The target was GroES, the bacterial co-chaperonin that caps the GroEL folding chamber. The site lay mostly on its β-strands, including the N-terminal one, and on the adjoining loops.

Target sequence: MRIRPMYDRVVVRRLPVETKTSGGIVIPDKSAGKSTRGEVLAVGPGKLLDDGTTATLAVKTGDQVLFGEYAGTEISLDGDKVLIIKEQDILAVVEEDVEQEKAA

Starting binder, a 120-residue nanobody: QVQLQESGGGLVQPGGSLRLSCAASGLISRIDSWSWYRQAPGKERELVATTYAVRGLTQYADSVKGRFTISRDNAKNTVSLQMNSLKPEDTAVYYCNLIELGPFSVGSYWGQGTQVTVSS

This is the structural model for those sequences.
């Protein structure tokens, strides 16, 4: 099954609430409630503006994002659970320490 | 479009080992993640293990941690599940799942399953 999000919608897979503490303890996802962190699987073409033009989204496929516990709508993607969420309900993009190569 | 084929299932005694394999064929743009699920008779399908393309993250169900190892070969579009110290409760049909990323879409694909039976 393949889906394509519309407008300013984003398809997100919830990442597990599995975190390692300094002691190496992992908290199971089912005992910790719904995760508020996810990976962007697909992005819509953009938000439709009042003048009929489209504003592109600030998130991209592969981004890790933070959102509210009740944000978006869960759907089944042929047995896989994914979250469809509007860009405006995404709170932040998680940034990693990555050395960027200089453009030539 | 994408086709998945599992292999490596079979009958094994408690304490034994099996290695499952899954190969993807067809047009594959970008792999997001591979997962193994299992379903025992009369039970819901459950997640066993996932490997993500991003940062090489892996995740395991609590019931298999320390016993099962998921691994992938991106060049061959395959994923494997090494199952050690097998128990009767591991008896199930094991399904391979692939999440594939298109330029503006996401797809989910499933194999037909391979039977694993742990019995004396």
């Amino acid at each position: 099954m393949r889906i394509r999000p519309m407008y300013d919608r984003v398809v997100v897979r919830r990442l597990p609430v599995e975190t390692k503490t300094s002691g190496g303890i992992v908290i199971p996802d089912k005992s910790a409630g719904k995760s508020t962190r996810g990976e962007v699987l697909a992005v819509g073409p953009g938000k439709l503006l009042d003048d009929g033009t489209t504003a592109t989204l600030a998130v991209k496929t592969g981004d890790q994002v933070l959102f509210g516990e009740y944000a978006g709508t869960e759907i089944s993607l042929d047995g896989d659970k994914v979250l469809i969420i509007k860009e405006q309900d995404i709170l932040a993009v998680v940034e990693e320490d990555v050395e960027q190569e200089k453009a030539a | 479009q994408v086709q998945l084929q599992e292999s490596g299932g079979g009958l094994v005694q408690p304490g034994g080992s099996l290695r499952l394999s899954c190969a993807a064929s067809g047009l594959i743009s970008r792999i997001d993640s591979w997962s193994w699920y299992r379903q025992a008779p009369g039970k819901e399908r459950e997640l066993v293990a996932t490997t993500y393309a991003v940062r090489g993250l892996t995740q395991y169900a609590d019931s298999v941690k320390g016993r099962f190892t998921i691994s992938r070969d991106n060049a061959k579009n395959t994923v494997s599940l090494q199952m050690n110290s097998l128990k009767p409760e591991d008896t199930a049909v094991y399904y391979c799942n692939l999440i594939e990323l298109g330029p503006f879409s996401v797809g989910s694909y499933w194999g037909q399953g391979t039977q694993v039976t742990v019995s004396s």

All structures and outcomes here were computed, not measured. Numbering is sequential along each chain, with no antibody scheme.

At the start, binder V106 and S108 in CDR3 paired backbones with target I3 and M1, while binder E100 formed a salt bridge with target R2. CDR1 and CDR2 met the target around its R13.

Step 1 was S33N/I99L/P103E, a predicted improvement in binding over the starting design, and it was carried forward. Binder S33 had hydrogen-bonded to target R13, which N33 only grazed. Binder L99 rested on target D80 as the isoleucine had, and position 103 made no lasting contact either way. Its neighbor F104 gained packing against target V43, so removing the proline may have let CDR3 settle differently, though no edit was isolated.

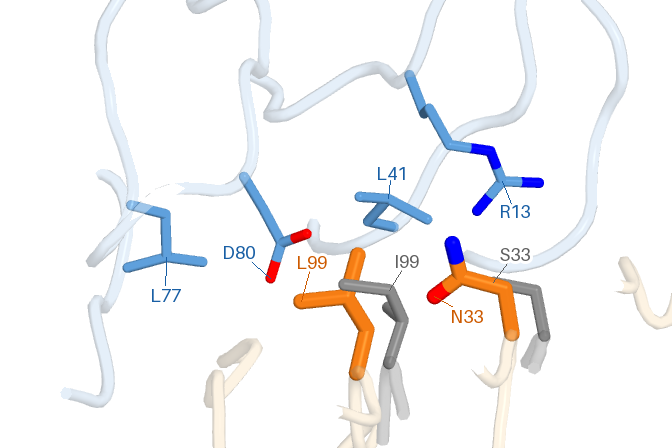
Binder I99L and S33N near target R13, L41, L77 and D80, with old side chains gray, new ones orange and target residues blue. Each close-up shows one of several predicted models, with close polar atoms joined by dashes; the discussion ignores those that don't recur across predictions.

Step 2, D32N/S105Y, gave a much weaker predicted binder than the best design so far. Binder D32 had formed a salt bridge with target R13, and binder S105 had hydrogen-bonded to target R2. The variant could not be placed reliably, so lost charge and crowding by the tyrosine were only candidate explanations.

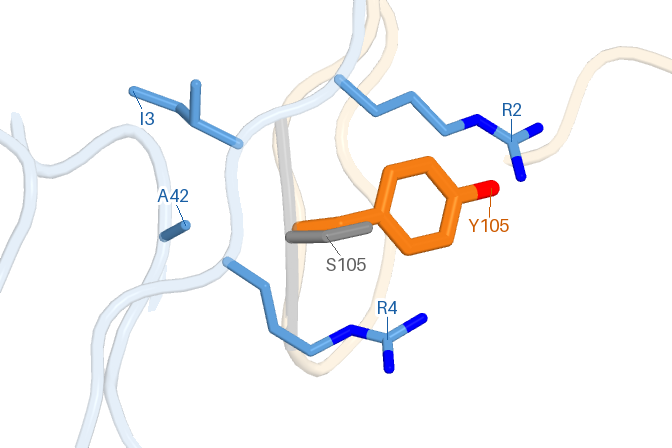
Binder S105Y beside target R2, I3, R4 and A42.

In step 3, predicted binding put R55S/F104W/S108W far below the best design so far, with no dependable pose. Binder S108 had sat against target L77 and hydrogen-bonded to target D80. Tryptophan would remove that hydroxyl and need much more room, although the other edits could also have contributed.

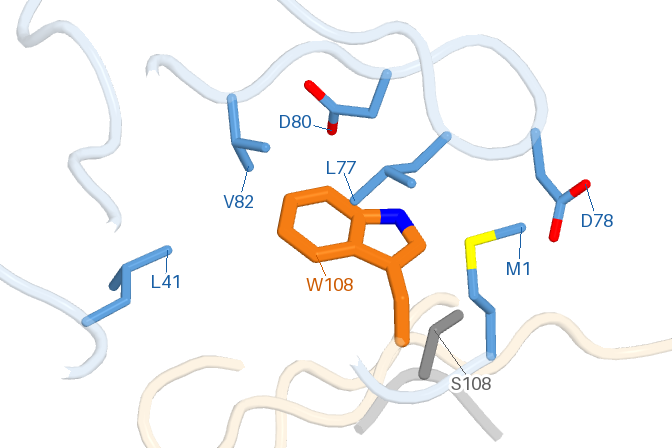
Binder S108W among target M1, L41, L77, D78, D80 and V82.

Step 4 made I31L/V54L, which was predicted to associate far more readily and became the best design so far. Binder L31 reached target T61, where I31 had lacked a steady partner. Binder V54 had lain against target Q64, and L54 extended that packing to target L15 and E39. Target E39 also gained hydrogen bonds from binder N33 and the backbone of A53 and L54. Meanwhile, binder D32 lost both its salt bridge to target R13 and its unfavorable closeness to E39. The leucines together probably reseated CDR1 and CDR2, surrounding that carboxylate with donors.

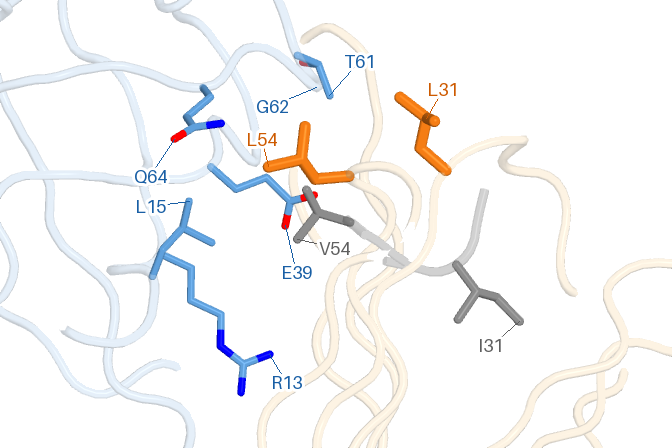
Binder V54L and I31L with target R13, L15, E39, T61, G62 and Q64.

Step 5, E100D, was a large setback for predicted binding. Binder D100 kept the salt bridge to target R2 and added a backbone hydrogen bond to it. However, binder L31 left target T61, and the CDR2 backbone lost its bonds to target E39. Aspartate is one methylene shorter, so reaching the arginine may have pulled the other loops out of position.

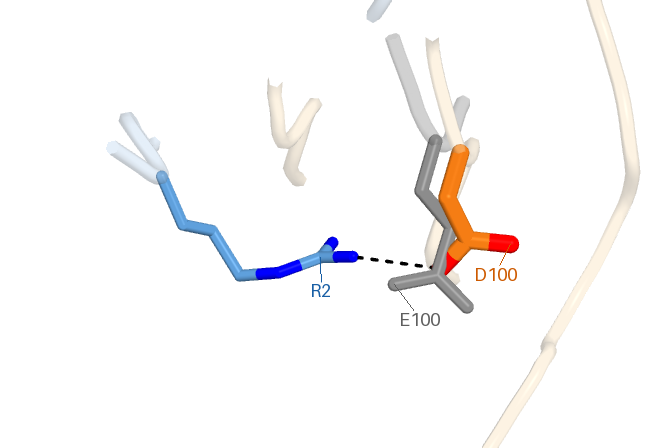
Binder E100D beside target R2.

Step 6, L57I, gave the stronger predicted binder and was kept. Binder L57 had touched target L15, whereas I57 covered both L15 and P16. Binder Y52 also gained a hydrogen bond to the backbone of target R14. Branching closer to the backbone apparently suited this nonpolar patch.

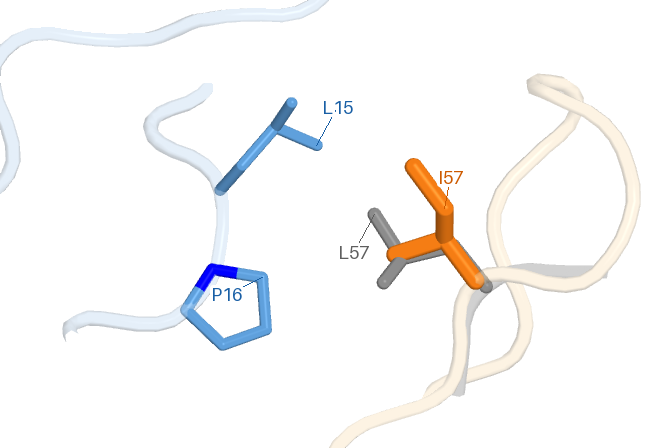
Binder L57I beside target L15 and P16.

In step 7, D32H/W34M/G102A came out level with the best design so far in predicted binding and was not kept. Binder positions 32 and 34 had no persistent contacts before or after, and position 102 retained its backbone hydrogen bond to target T61. Target R13 traded a hydrogen bond with binder S35 for one with N33.

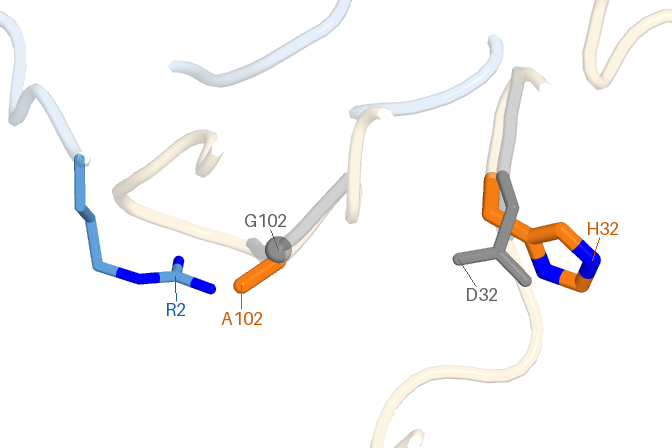
Binder G102A and D32H, shown with target R2.

Step 8 tried G102A alone, and it was predicted to associate about as readily as the best design so far. The bond to target T61 used the binder's backbone, which presumably made the extra methyl unimportant. Glycine stayed.

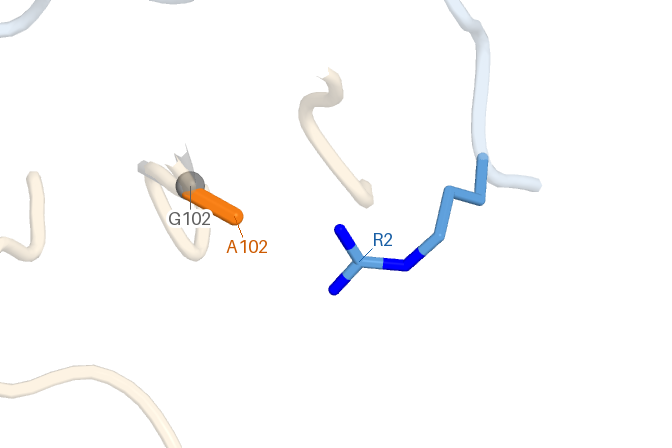
Binder G102A near target R2.

Step 9, A53S/G102A, was neither a gain nor a loss in predicted binding. Binder S53 kept alanine's backbone bond to target E39 and added one from its hydroxyl, while binder R55 touched target E99. Binder Y52 lost its packing on target E39, perhaps offsetting those additions. Neither edit was kept.

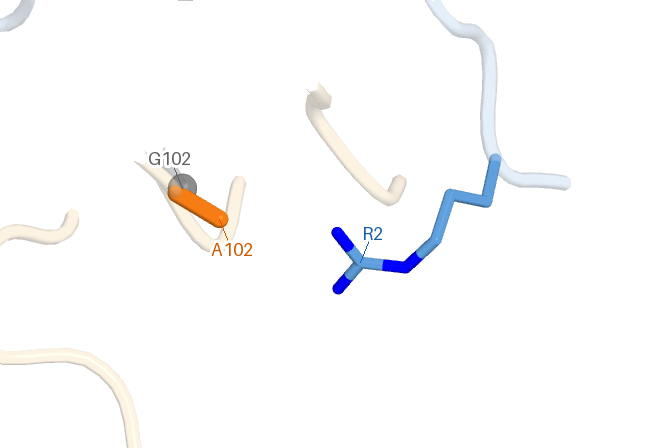
The binder's G102A edit with target R2.

Step 10, A53S/T58M/G102A, was expected to bind about equally well and was also set aside. The serine again added a bond to target E39, and binder position 58 only brushed target P16 as either residue. Another donor may have offered little to an already well-served carboxylate.

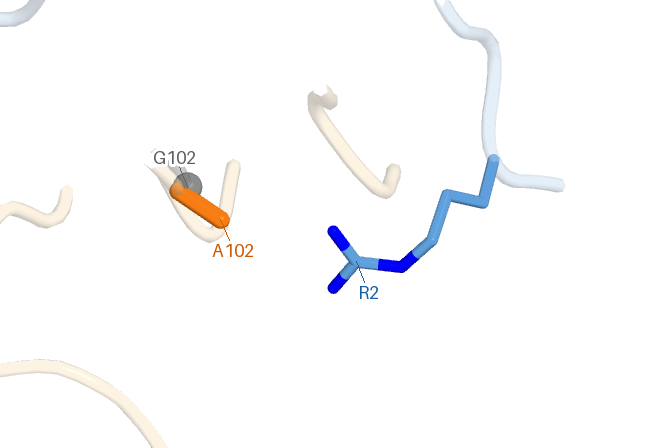
Target R2 and the binder's G102A edit.

In step 11, modelled binding placed R55G/G102E level with the best design so far, which stayed unchanged. Binder R55 gave up a salt bridge to target E96, while binder E102 made one to target R2 and kept the backbone bond to target T61. The changes may have cancelled, or neither mattered much.

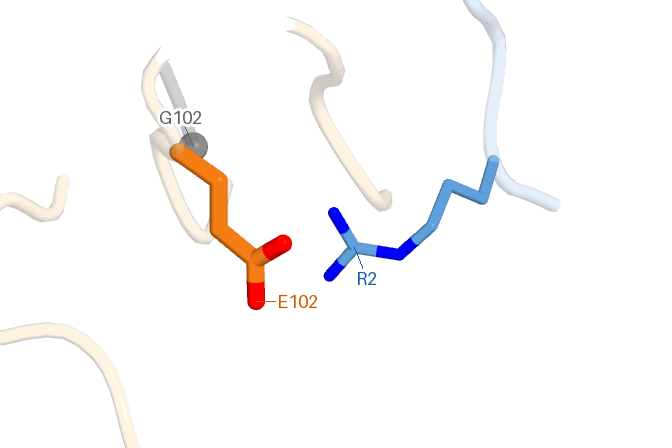
Binder G102E beside target R2.

Step 12 made I28T/A53S, predicted to associate about as readily as the best design so far, and it was not retained. Binder position 28 remained outside the interface. Binder S53 bonded to target E39 through its side chain instead of its backbone, and binder Y52 again slipped off that glutamate, suggesting a roughly even exchange.

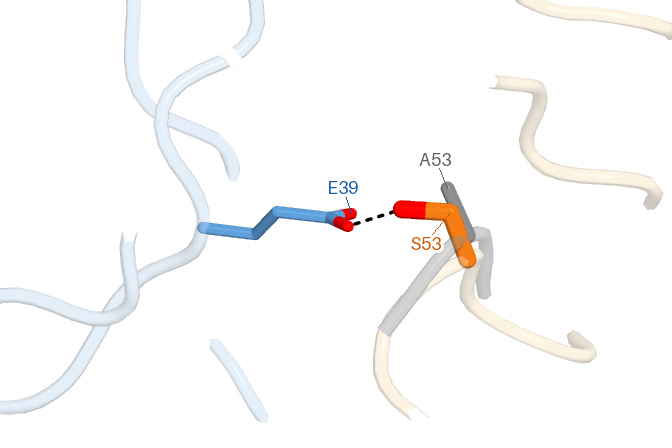
Binder A53S beside target E39.

Step 13, L31R/S105T/Y109L, was a large loss in predicted binding. Binder R31 replaced packing on target T61 with a hydrogen bond to its backbone. Binder T105 preserved serine's contacts and also touched target I3, but binder L109 lost tyrosine's hydrogen bond to target R2. Backbone bonds from binder A53 to target E39 and from binder G102 to target T61 disappeared too. The damage could not be assigned to one edit.

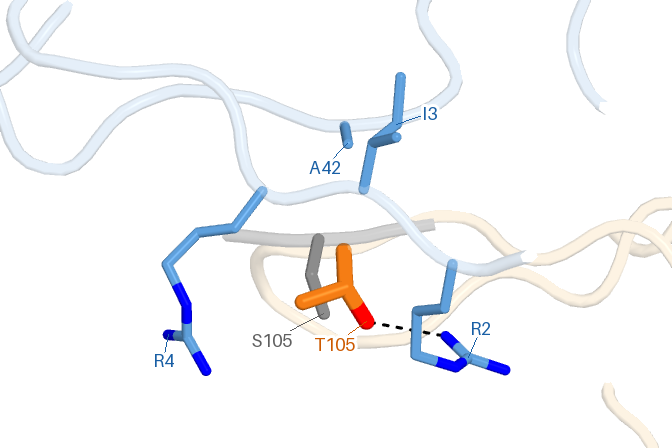
Binder S105T among target R2, I3, R4 and A42.

Step 14, N33P, gave a far weaker predicted binder with no trustworthy placement. Binder N33 had hydrogen-bonded to target E39. Proline has neither a side-chain donor nor a backbone NH, and its ring restricts the backbone, so it probably removed that bond and may have distorted CDR1.

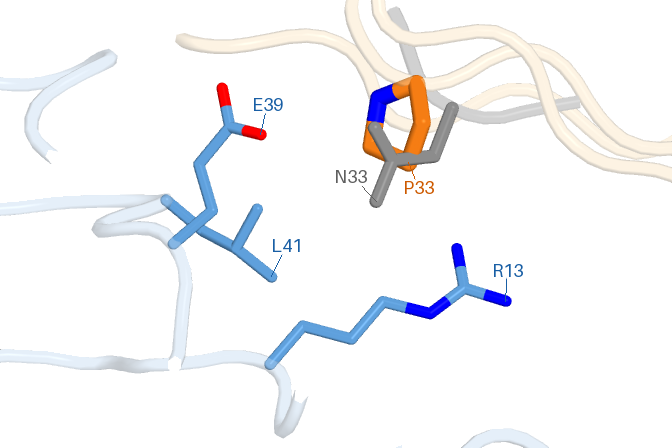
Binder N33P near target R13, E39 and L41.

In step 15, T58M tied with the best design so far in predicted binding and was left out. Like threonine, methionine scarcely reached target P16, suggesting that this binder position contributed little.

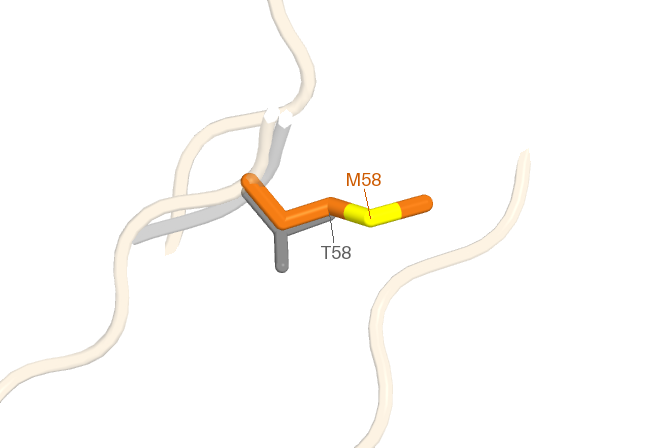
Binder T58M, with no target residue close enough to draw.

Step 16 made N33S/R55G/E103P, which was predicted to associate far less readily and yielded no reliable complex. In the best design so far, binder N33 bonded to target E39, and the backbone of binder E103 bonded to target V43 and T61. Proline could have disrupted that backbone arrangement, and serine may have been too short for E39. R55G had been tolerated alongside G102E, which cast more suspicion on the two reversions without separating them.

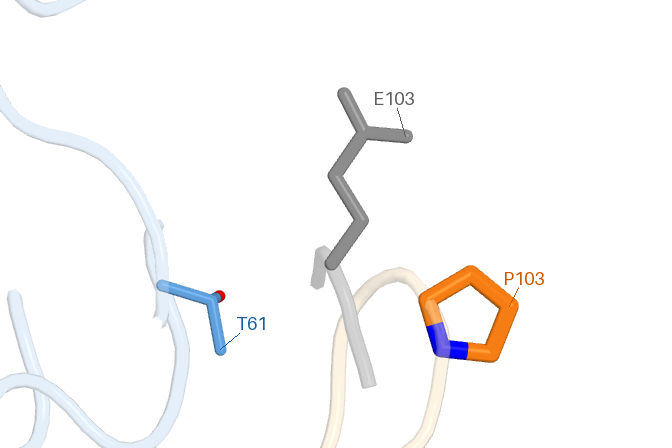
Binder E103P beside target T61.

Step 17, F104Y, neither helped nor hurt predicted binding, so phenylalanine stayed. Both rings lay against target V43, G44 and P45, and the hydroxyl apparently added nothing useful.

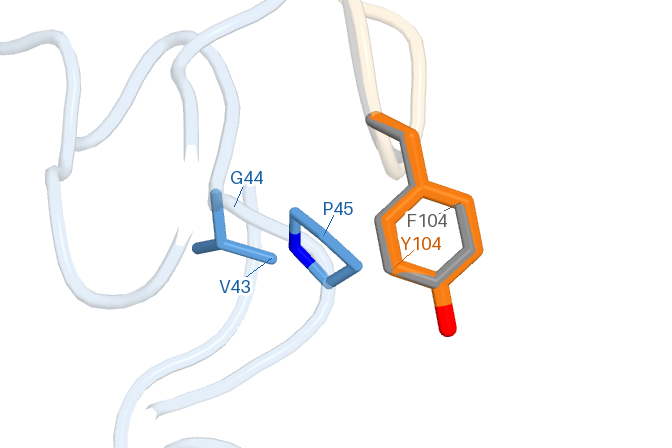
Binder F104Y with target V43, G44 and P45.

Step 18, Y52L/F104D, was expected to bind much more weakly than the best design so far. Binder Y52 had spanned target R13, L15, P16 and E39 and bonded to the R14 backbone, but leucine kept only the E39 contact. Binder D104 exchanged the ring's packing for a salt bridge with target R4, and binder L31, A53 and L54 also lost contacts. The new charge pair seemingly could not replace the broad surfaces of the aromatic rings.

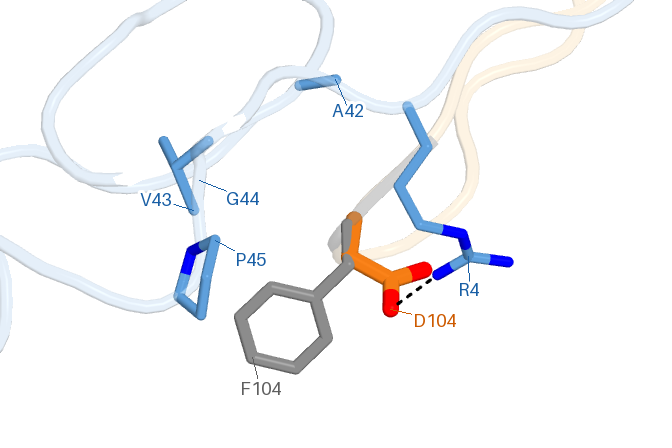
Binder F104D among target R4, A42, V43, G44 and P45.

In step 19, computed binding put Y52V/L101F far below the best design so far, and the pose was uncertain. Valine lacked the reach and hydroxyl of binder Y52, while phenylalanine may have crowded the spot where binder L101 met target L41 and T61. Both replacements of Y52 thus accompanied large losses, though neither was tested alone.

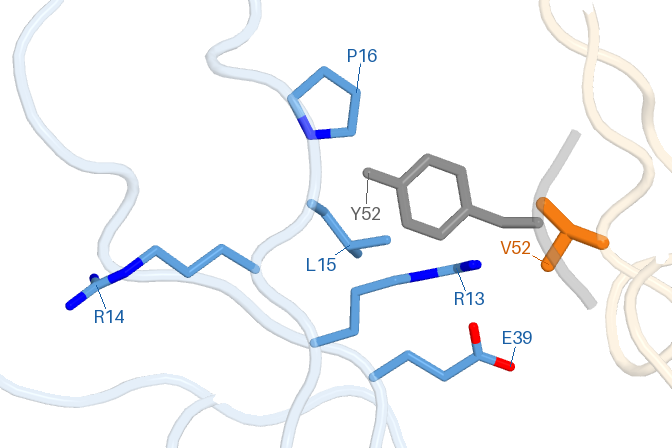
Binder Y52V near target R13, R14, L15, P16 and E39.

The best design overall came from step 6 and carried I31L/S33N/V54L/L57I/I99L/P103E. It had a confidently modelled interface and was predicted to bind far better than the start.

Final sequence: QVQLQESGGGLVQPGGSLRLSCAASGLISRLDNWSWYRQAPGKERELVATTYALRGITQYADSVKGRFTISRDNAKNTVSLQMNSLKPEDTAVYYCNLLELGEFSVGSYWGQGTQVTVSS

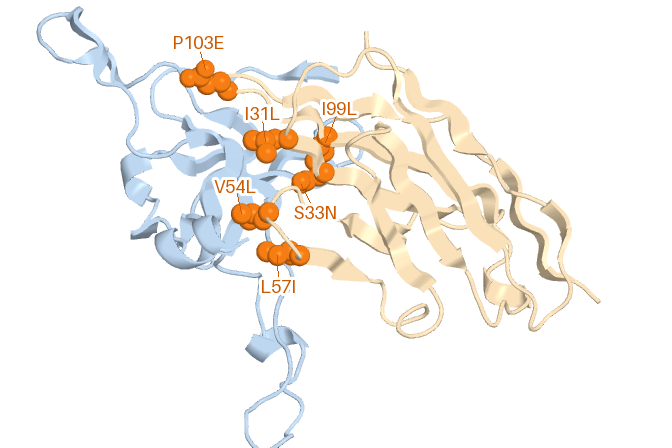
The whole final complex, with the target pale blue, the binder pale orange and side chains that differ from the start as orange spheres.

The predictions favored a CDR3 paired with the target's N-terminal strand, with hydrophobic binder V106 against target I3, V11, L41, A42 and L77, and small serines at binder 105 and 108. Target R2 was best served by the full length of glutamate at binder 100, alongside hydrogen bonds from binder S105 and Y109. Target D80 took hydrogen bonds from binder Y37, N97 and S108. The favored loop also had leucine at 101, a backbone free to hydrogen-bond at 103, and phenylalanine or tyrosine at 104.

In CDR1 and CDR2, they favored donors around target E39, supplied by binder N33 and the backbone at 53 and 54. Around these sat binder Y52 and well-fitted aliphatic side chains: leucine at 31 and 54, and isoleucine at 57.

Extra hydrogen bonds or salt bridges did not by themselves improve predicted binding, and the edits tried at binder 28, 34, 53, 58 and 102 made little difference. The clearest things to avoid were aspartate at binder 100 and proline at 33. With less certainty, because the edits came in groups, the predictions also disfavored bulky rings at 101, 105 or 108, proline at 103, and loss of the aromatic side chains at 52, 104 or 109.